Mutating a nanobody against a BON domain protein

The surface this nanobody covers is mostly one helical face, where small side chains and a methionine lie among charged ones, together with a neighbouring loop. It belongs to a BON domain-containing protein from Devosia pacifica. All structures and outcomes here are computed, so the rankings express the predicted quality of an interface and rest on no experiment.

Target sequence: MRGGQPEKCISSRERAMRDMVMSAVRSKIARDRLRCDQVIISGRPMLTKYRERILRGEFENISLRRSILIADAVGVQIDLQVAA

Starting nanobody: EVQLLESGGGLVQPGGSLRLSCAASGRTSSIYAMGWFRQAPGKGREFVATIIWDFGDTYYGDSVKGRFTISRDNSKNTAYLQMNSLRAEDTAVYYCAALVPITVRIGSEKGYDYWGQGTQVTVSS

Modelled complex:
Amino acid sequence: MRGGQPEKCISSRERAMRDMVMSAVRSKIARDRLRCDQVIISGRPMLTKYRERILRGEFENISLRRSILIADAVGVQIDLQVAA
Amino acid sequence: EVQLLESGGGLVQPGGSLRLSCAASGRTSSIYAMGWFRQAPGKGREFVATIIWDFGDTYYGDSVKGRFTISRDNSKNTAYLQMNSLRAEDTAVYYCAALVPITVRIGSEKGYDYWGQGTQVTVSS
Repeated sequence: MRGGQPEKCISSRERAMRDMVMSAVRSKIARDRLRCDQVIISGRPMLTKYRERILRGEFENISLRRSILIADAVGVQIDLQVAA
Repeated sequence: EVQLLESGGGLVQPGGSLRLSCAASGRTSSIYAMGWFRQAPGKGREFVATIIWDFGDTYYGDSVKGRFTISRDNSKNTAYLQMNSLRAEDTAVYYCAALVPITVRIGSEKGYDYWGQGTQVTVSS
């Protein structure tokens, strides 16, 4: 996977959700000082450059789907509620 | 364990500005995010803005985006809400809130553990 791939087209609502997930991921990585080998996504350790981009707040090339996978890998709980 | 003290509310004309402050004390190192919710008469609490403490990422409710700015001063454990271009519909009691656990639900009042007593903002022509 090459870094810097163009962001897929996403709605403003999807972007906001991705950003909220990634803010939590960013804080979790920093507070717990998680190393790349402690963050396993689809069976593989997180790439060093990917971790660095996350810590710099660079979320543009991360889809909502991928952000959820990362959140799971770092231990950020994602709770969804359907309003009645 | 965390106490929040709001200040800066008051009466202002439409189009005017106010700056709210929320000073946190106590076990402040545990705070993940600080933000504001507001409650107009006869309505539920509405998300206004929040700031993620570690890196300063900011999030806004749709009704205030572009007009309000949230910021923080880590040295004072204080969050600020700069409210510009105020409208009558911004009239509400504004509550400062602090979120301790890292969570994605930063726009939901249910996730916030600590609350201030509220400060009245009145926008009147």

Residues are numbered sequentially along each chain, without an antibody numbering scheme. All three binding loops, CDR1, CDR2 and CDR3, meet the target's helix between Asp19 and Arg31, and CDR3 also reaches the target's loop at Ile78 and Gln81. Each candidate is made from the best design so far, called the parent, and compared with it.

1. What happens if we change arginine 105 to glutamate in CDR3? The candidate ranks worse than the parent. Arg105 lies against the target's Gln81 and hydrogen-bonds to it, whereas glutamate keeps the contact without the bond. The binder's Tyr59 also loses its packing against target Asp19 and Ser23. The missing bond may matter, as may placing a negative charge near the target's Asp79.

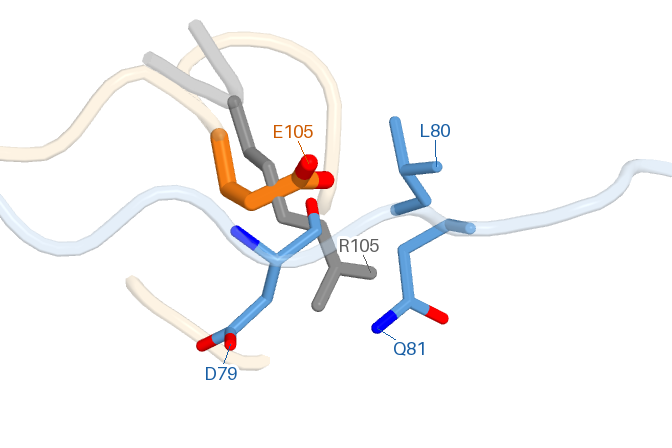
Arginine 105 to glutamate beside target Asp79, Leu80 and Gln81, with the old side chain gray, the new one orange and target residues blue. In every panel, a dashed line is a polar contact in that particular model; the text counts only contacts that most of the models share.

2. What about three CDR3 mutations together: leucine 99 to aspartate, threonine 103 to serine and glycine 107 to leucine? The ranking hardly moves, and the parent stays. Position 99 has no steady target contact either way, and position 103 still only grazes target Ala24. Leu107 gains a contact with target Met20, but the binder's Tyr59 stops packing against target Asp19 and Ser23, so gains and losses may cancel.

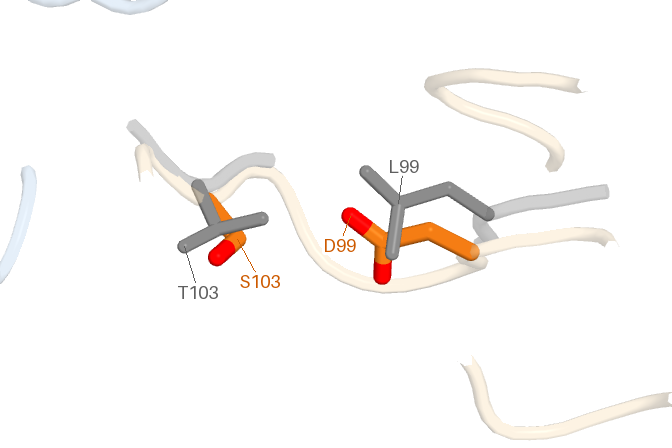
Threonine 103 to serine and leucine 99 to aspartate, with no target residue near enough to draw.

3. Does changing serine 108 to asparagine in CDR3 make a difference? This candidate ranks about level with the parent and is set aside. Serine makes no lasting contact, while the longer asparagine hydrogen-bonds to the target's Gln81. A surface hydrogen bond often just replaces one to water, which may be why it adds so little.

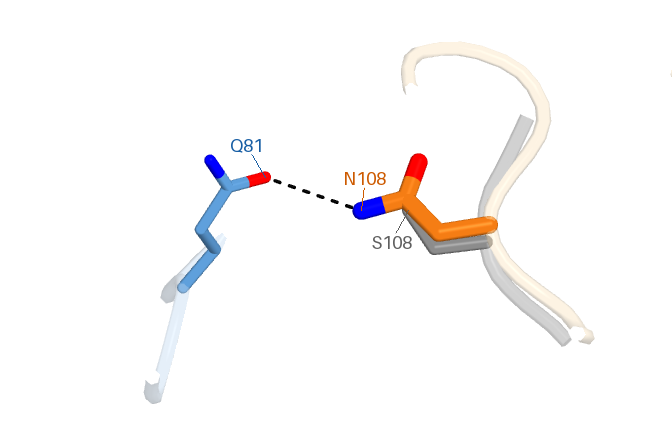
Serine 108 to asparagine beside target Gln81.

4. How does CDR3 respond to isoleucine 102 to arginine, arginine 105 to phenylalanine and isoleucine 106 to glycine? The result ranks far worse. In the parent, Ile102 rests on target Ala24, Ser27 and Lys28, Arg105 bonds to target Gln81, and Ile106 covers target Met20. The candidate cannot be placed reliably on the target. Losing two hydrophobic side chains from the helix is a plausible cause, though the three effects cannot be separated.

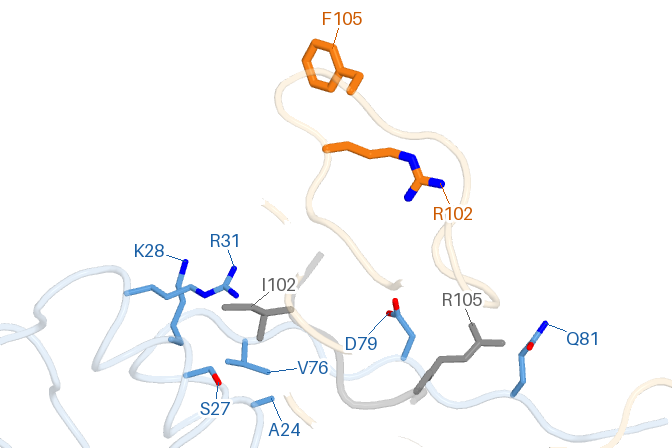
Isoleucine 102 to arginine and arginine 105 to phenylalanine, laid onto the parent's pose near target Ala24, Ser27, Lys28 and Gln81.

5. Where do we land with isoleucine 31 to leucine in CDR1, plus threonine 103 to alanine and isoleucine 106 to methionine in CDR3? About level with the parent, which we keep. Binder position 31 still bonds to target Arg31 through the backbone, Ala103 only brushes target Ala24 and Gln77, and Met106 reaches target Met17 as well as Met20. Other contacts appear, including a backbone hydrogen bond between binder Val104 and target Gln77, yet they do not lift the ranking.

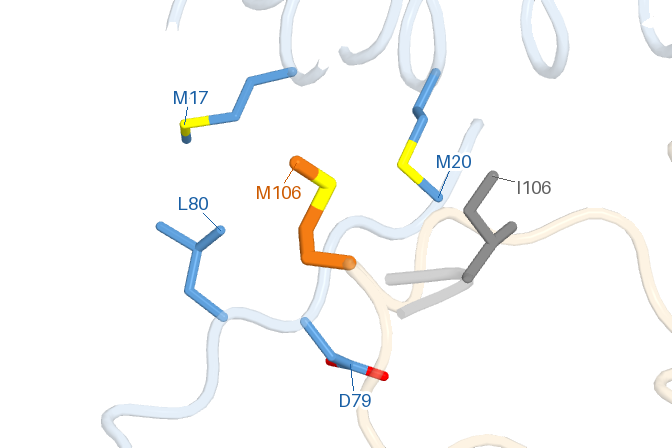
Isoleucine 106 to methionine near target Met17 and Met20, with the parent laid onto the new pose.

6. What follows from changing aspartate 57 to leucine in CDR2? The candidate ranks far worse. Asp57 hydrogen-bonds to the target's Ser23 and forms a salt bridge with its Arg26, and with leucine no dependable pose emerges. Leucine branches much as aspartate does but can make neither interaction, which suggests that the carboxylate is what this site needs.

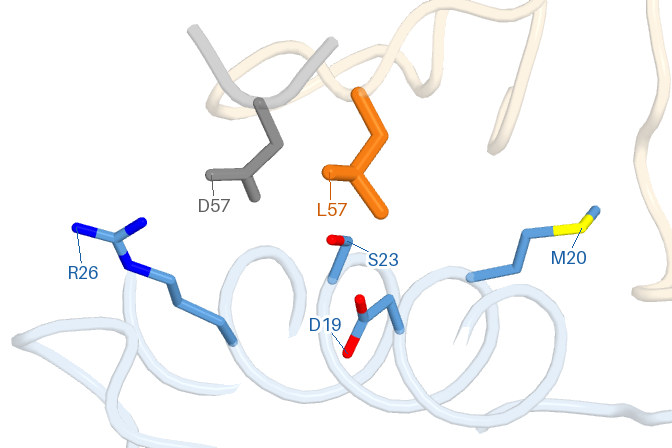
Aspartate 57 to leucine with target Asp19, Met20, Ser23 and Arg26.

7. And if we change isoleucine 102 to aspartate in CDR3? That ranks far worse than the parent. Isoleucine's packing against target Ala24, Ser27 and Lys28 gives way to a complex too uncertain to read. Although the lysine might seem a partner for an acid, this position probably needs nonpolar bulk, since burying a charge against alanine means stripping away its water.

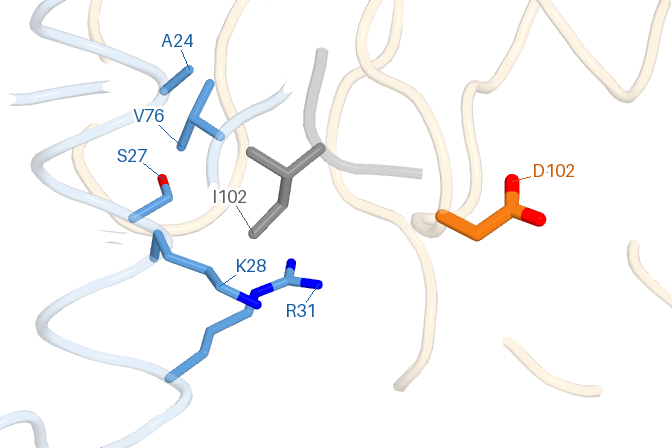
Isoleucine 102 to aspartate, laid onto the parent's pose near target Ala24, Ser27 and Lys28.

8. How does isoleucine 102 to valine compare? It ranks worse than the parent. Valine, one carbon smaller, still meets target Ala24 and Ser27 but no longer reaches Lys28. Elsewhere, binder Asp57 loses its salt bridge to target Arg26 and binder Tyr59 lets go of target Asp19, despite gains such as a salt bridge from binder Arg105 to target Asp79. Isoleucine's full length may help seat the whole interface.

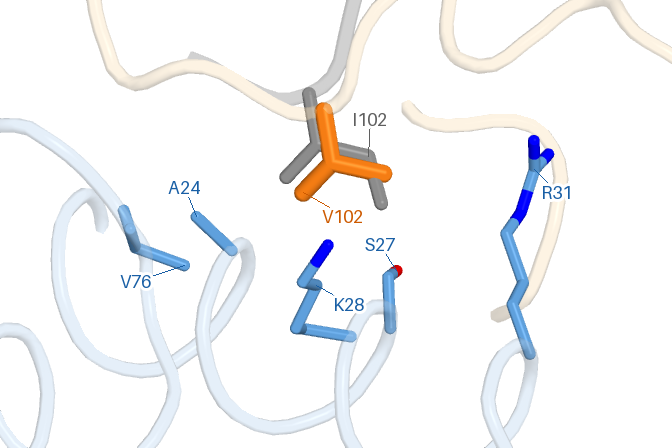
Isoleucine 102 to valine with target Ala24, Ser27, Lys28 and Arg31.

9. What comes of tyrosine 32 to serine in CDR1, with phenylalanine 55 to valine and aspartate 57 to threonine in CDR2? The ranking is far worse. In the parent, Tyr32 lies on target Ala24 and Ser27 and bonds to the backbone of that alanine, while Phe55 covers target Arg26 and Ala30. Both rings vanish along with the charge at 57, and no trustworthy pose remains. Any of these losses could be responsible.

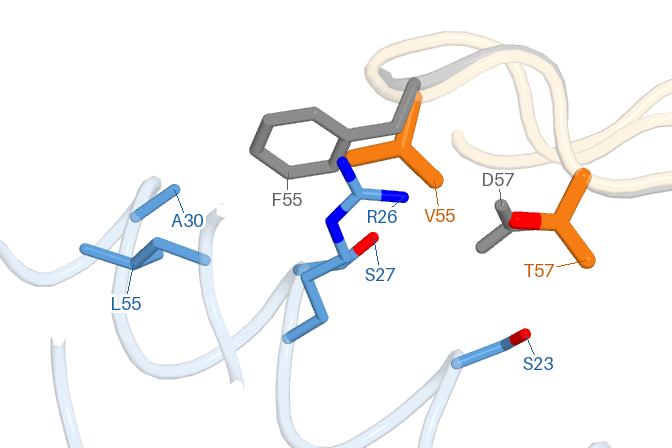
Phenylalanine 55 to valine and aspartate 57 to threonine, laid onto the parent's pose near target Ser23, Arg26 and Ala30.

10. What does tyrosine 59 to lysine do in CDR2? It makes the candidate rank far worse. Tyr59 lies across target Asp19, Met20 and Ser23, hydrogen-bonding to the Asp19 backbone and to Ser23. With lysine, the binder's placement becomes uncertain. A flexible chain presumably substitutes poorly here for a flat ring that holds its hydroxyl in position.

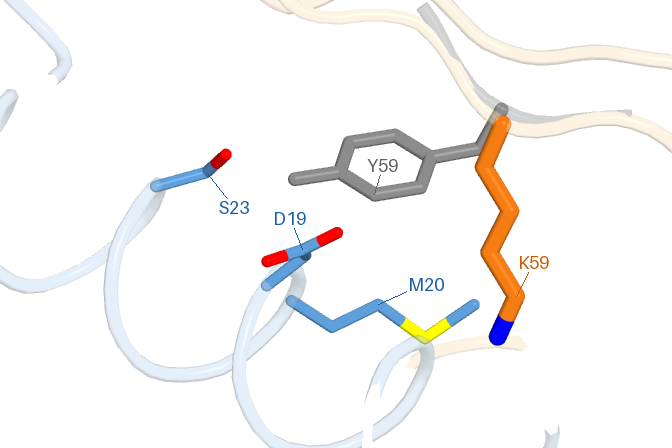
Tyrosine 59 to lysine, laid onto the parent's pose near target Asp19, Met20 and Ser23.

11. What if each loop takes a mutation: tyrosine 32 to lysine, phenylalanine 55 to tyrosine and valine 104 to asparagine? This combination ranks far worse and yields no reliable pose. Val104 normally nestles against target Val21 and Ile78, a hydrophobic patch likely to suit an amide poorly. The binder also loses the Tyr32 ring and gains a hydroxyl at 55, so the blame cannot be assigned.

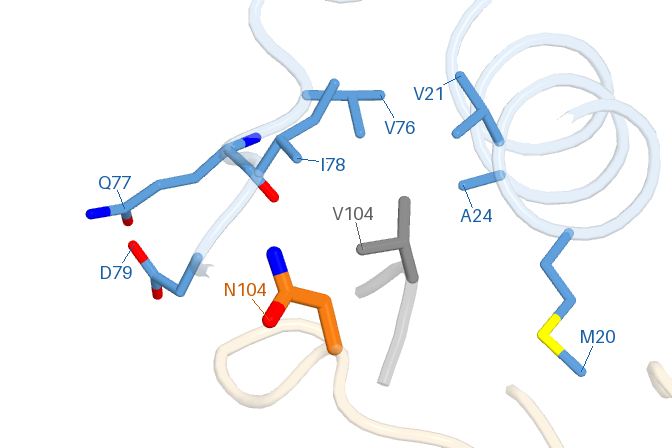
Valine 104 to asparagine, laid onto the parent's pose near target Val21, Ala24 and Ile78.

12. What happens with glycine 107 to isoleucine in CDR3? The candidate ranks better and becomes the parent. Glycine has no steady contact, whereas Ile107 joins its neighbour Ile106 against the target's Met20. Binder Ser30 gains a backbone hydrogen bond to target Arg31, and binder Tyr59 loses its packing against target Ser23. Covering more of the methionine probably helps. Leucine reaches it too in candidate 2, where the accompanying mutations or its different shape may cancel the benefit.

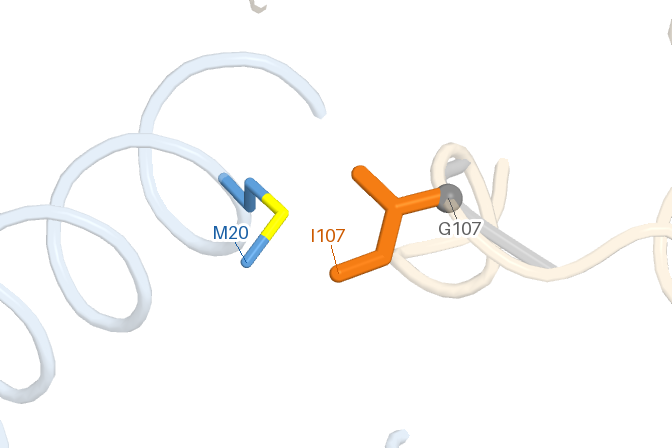
Glycine 107 to isoleucine beside target Met20.

13. How do tyrosine 32 to alanine, phenylalanine 55 to glutamine and aspartate 57 to serine fare together? They rank far worse than the new parent. As in candidate 9, CDR1 and CDR2 give up the rings that cover the helix and the acid that pairs with target Arg26, and the binder finds no convincing placement. The group seems important, but the share of each member remains unresolved.

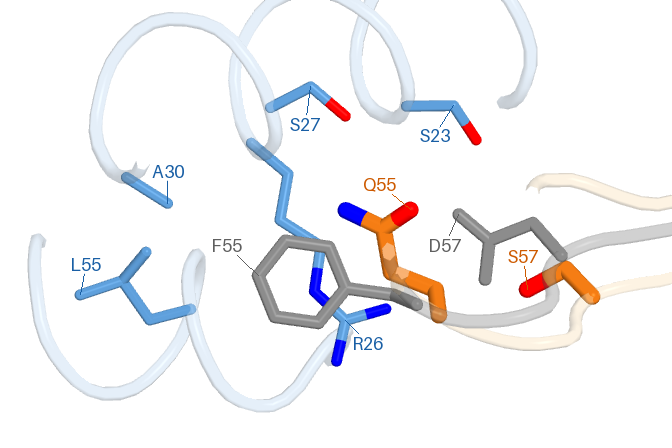
Phenylalanine 55 to glutamine and aspartate 57 to serine, laid onto the parent's pose near target Ser23, Arg26 and Ala30.

14. What about aspartate 57 to glutamate in CDR2? This one ranks better, and the mutation is carried forward. Glu57 retains the hydrogen bond to target Ser23 and the salt bridge with target Arg26, and now also rests against that serine. The extra methylene may let the same charge reach its partners more comfortably.

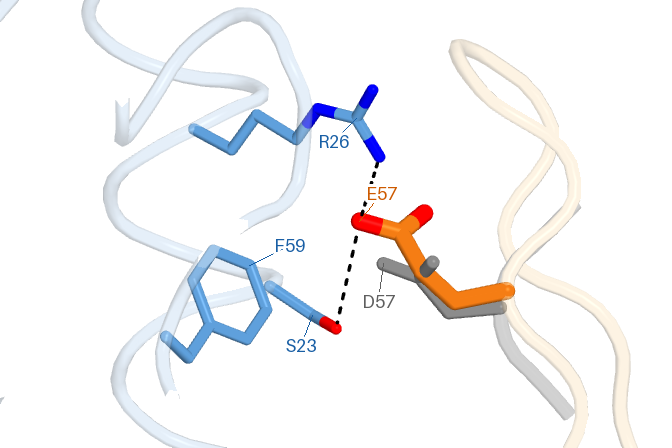
Aspartate 57 to glutamate with target Ser23, Arg26 and Phe59.

15. What results from tyrosine 59 to arginine in CDR2, with proline 101 to lysine and glutamate 109 to alanine in CDR3? The ranking is essentially unchanged, so the parent stands. Arg59 gives up tyrosine's hydrogen bonds and lies along target Ala16 and Met20. Positions 101 and 109 have no steady target contact before or after. Binder Arg105 gains contact with target Asp79, while binder Ser30 loses its bond. The new packing may offset the lost bonds.

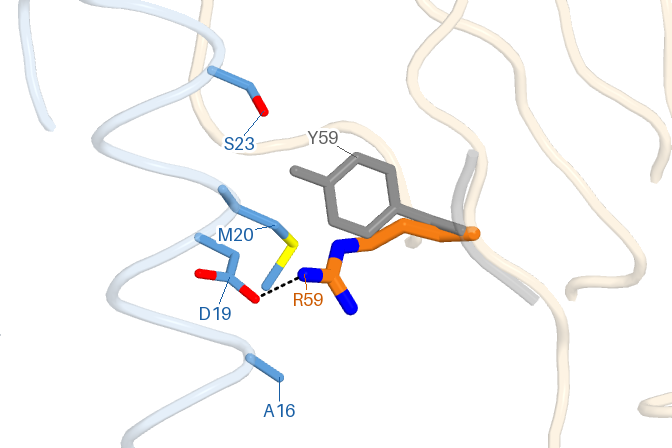
Tyrosine 59 to arginine with target Ala16, Asp19, Met20 and Ser23.

16. And if tyrosine 59 to arginine and glutamate 109 to alanine come instead with serine 29 to aspartate in CDR1? Now the candidate ranks far worse than the parent, and its pose is unresolved. It differs from candidate 15 only at binder positions 29 and 101, neither of which steadily touches the target in the parent. The contacts do not explain the gap, but they give no reason to treat arginine as a safe replacement for Tyr59.

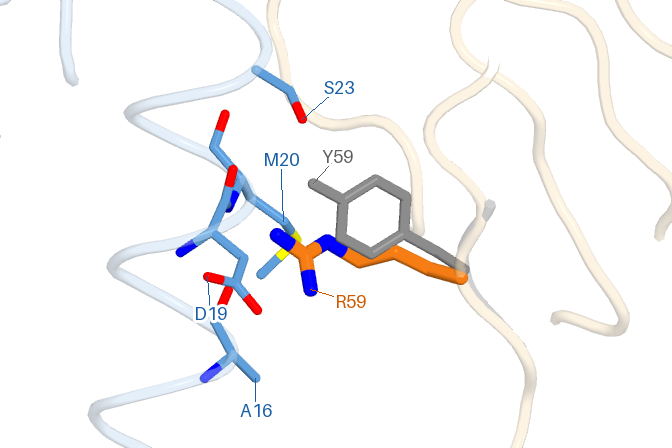
Tyrosine 59 to arginine, laid onto the parent's pose near target Ala16, Asp19, Met20 and Ser23.

17. Where do isoleucine 31 to leucine in CDR1, isoleucine 52 to leucine in CDR2 and leucine 99 to serine in CDR3 take us? The candidate ranks better, and all three mutations pass into the parent. Binder Leu31 keeps the backbone bond to target Arg31. Position 52 goes from skimming target Ser23 and Ser27 to skimming only Ser23, and position 99 still makes no steady contact. Binder Tyr32 even loses its packing against target Ala24. These contacts leave the gain unexplained, and no single mutation can claim it.

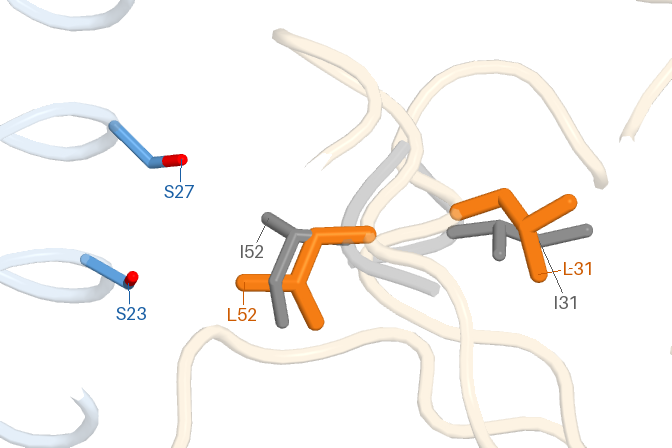
Isoleucine 31 to leucine and isoleucine 52 to leucine, with target Ser23 and Ser27.

18. What does tyrosine 32 to asparagine do in CDR1? It ranks far worse, and the parent is retained. Tyr32 bonds to the backbone of target Ala24 and leans on target Ser27, while asparagine does neither and only grazes target Arg31. Asparagine can form hydrogen bonds but is probably too short to make this one. Here a lone mutation shows that position 32 matters in its own right.

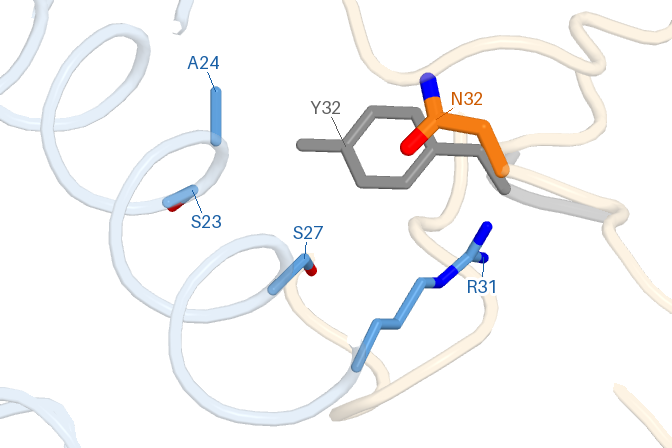
Tyrosine 32 to asparagine with target Ser23, Ala24, Ser27 and Arg31.

The best design overall is candidate 17, which ranks far better than the start and has a confidently predicted interface. It carries isoleucine 31 to leucine, isoleucine 52 to leucine, aspartate 57 to glutamate, leucine 99 to serine and glycine 107 to isoleucine.

Final nanobody: EVQLLESGGGLVQPGGSLRLSCAASGRTSSLYAMGWFRQAPGKGREFVATILWDFGETYYGDSVKGRFTISRDNSKNTAYLQMNSLRAEDTAVYYCAASVPITVRIISEKGYDYWGQGTQVTVSS

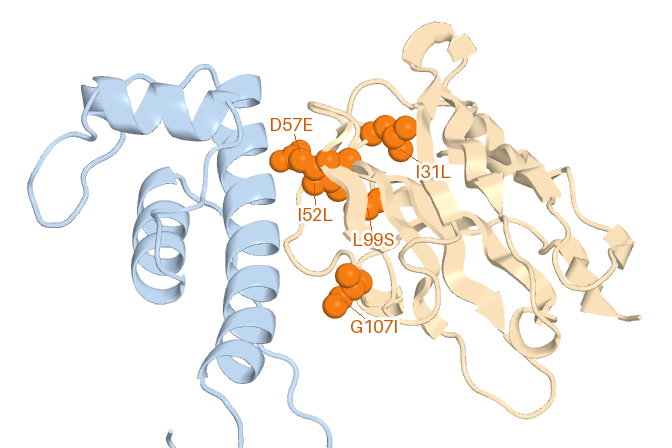
The whole final complex, with the target pale blue, the binder pale orange and side chains that differ from the start as orange spheres.

So what does this target want from a binder? Along the helix, the predictions favor an acid at binder position 57, preferably glutamate, facing target Ser23 and Arg26. They favor tyrosines at binder positions 32 and 59, each combining packing with a hydrogen bond to the target's backbone, and isoleucine at 102 over target Ala24, Ser27 and Lys28. They also favor hydrophobic cover for target Met20 from binder positions 106 and 107, and arginine over glutamate at 105, beside target Gln81. The best model further pairs binder Asp54 with target Ser27 and Arg31, binder Phe55 with target Arg26 and Ala30, and binder Val104 with target Val21 and Ile78, although none of these three is tested alone.

The predictions argue against removing the binder's charge at 57, shortening or charging its side chain at 102, and giving up the ring at 32, and they make replacing Tyr59 a risk. They favor keeping these central interactions while refining their reach and adding nonpolar contact beside them, bearing in mind that an extra contact does not always bring a better rank.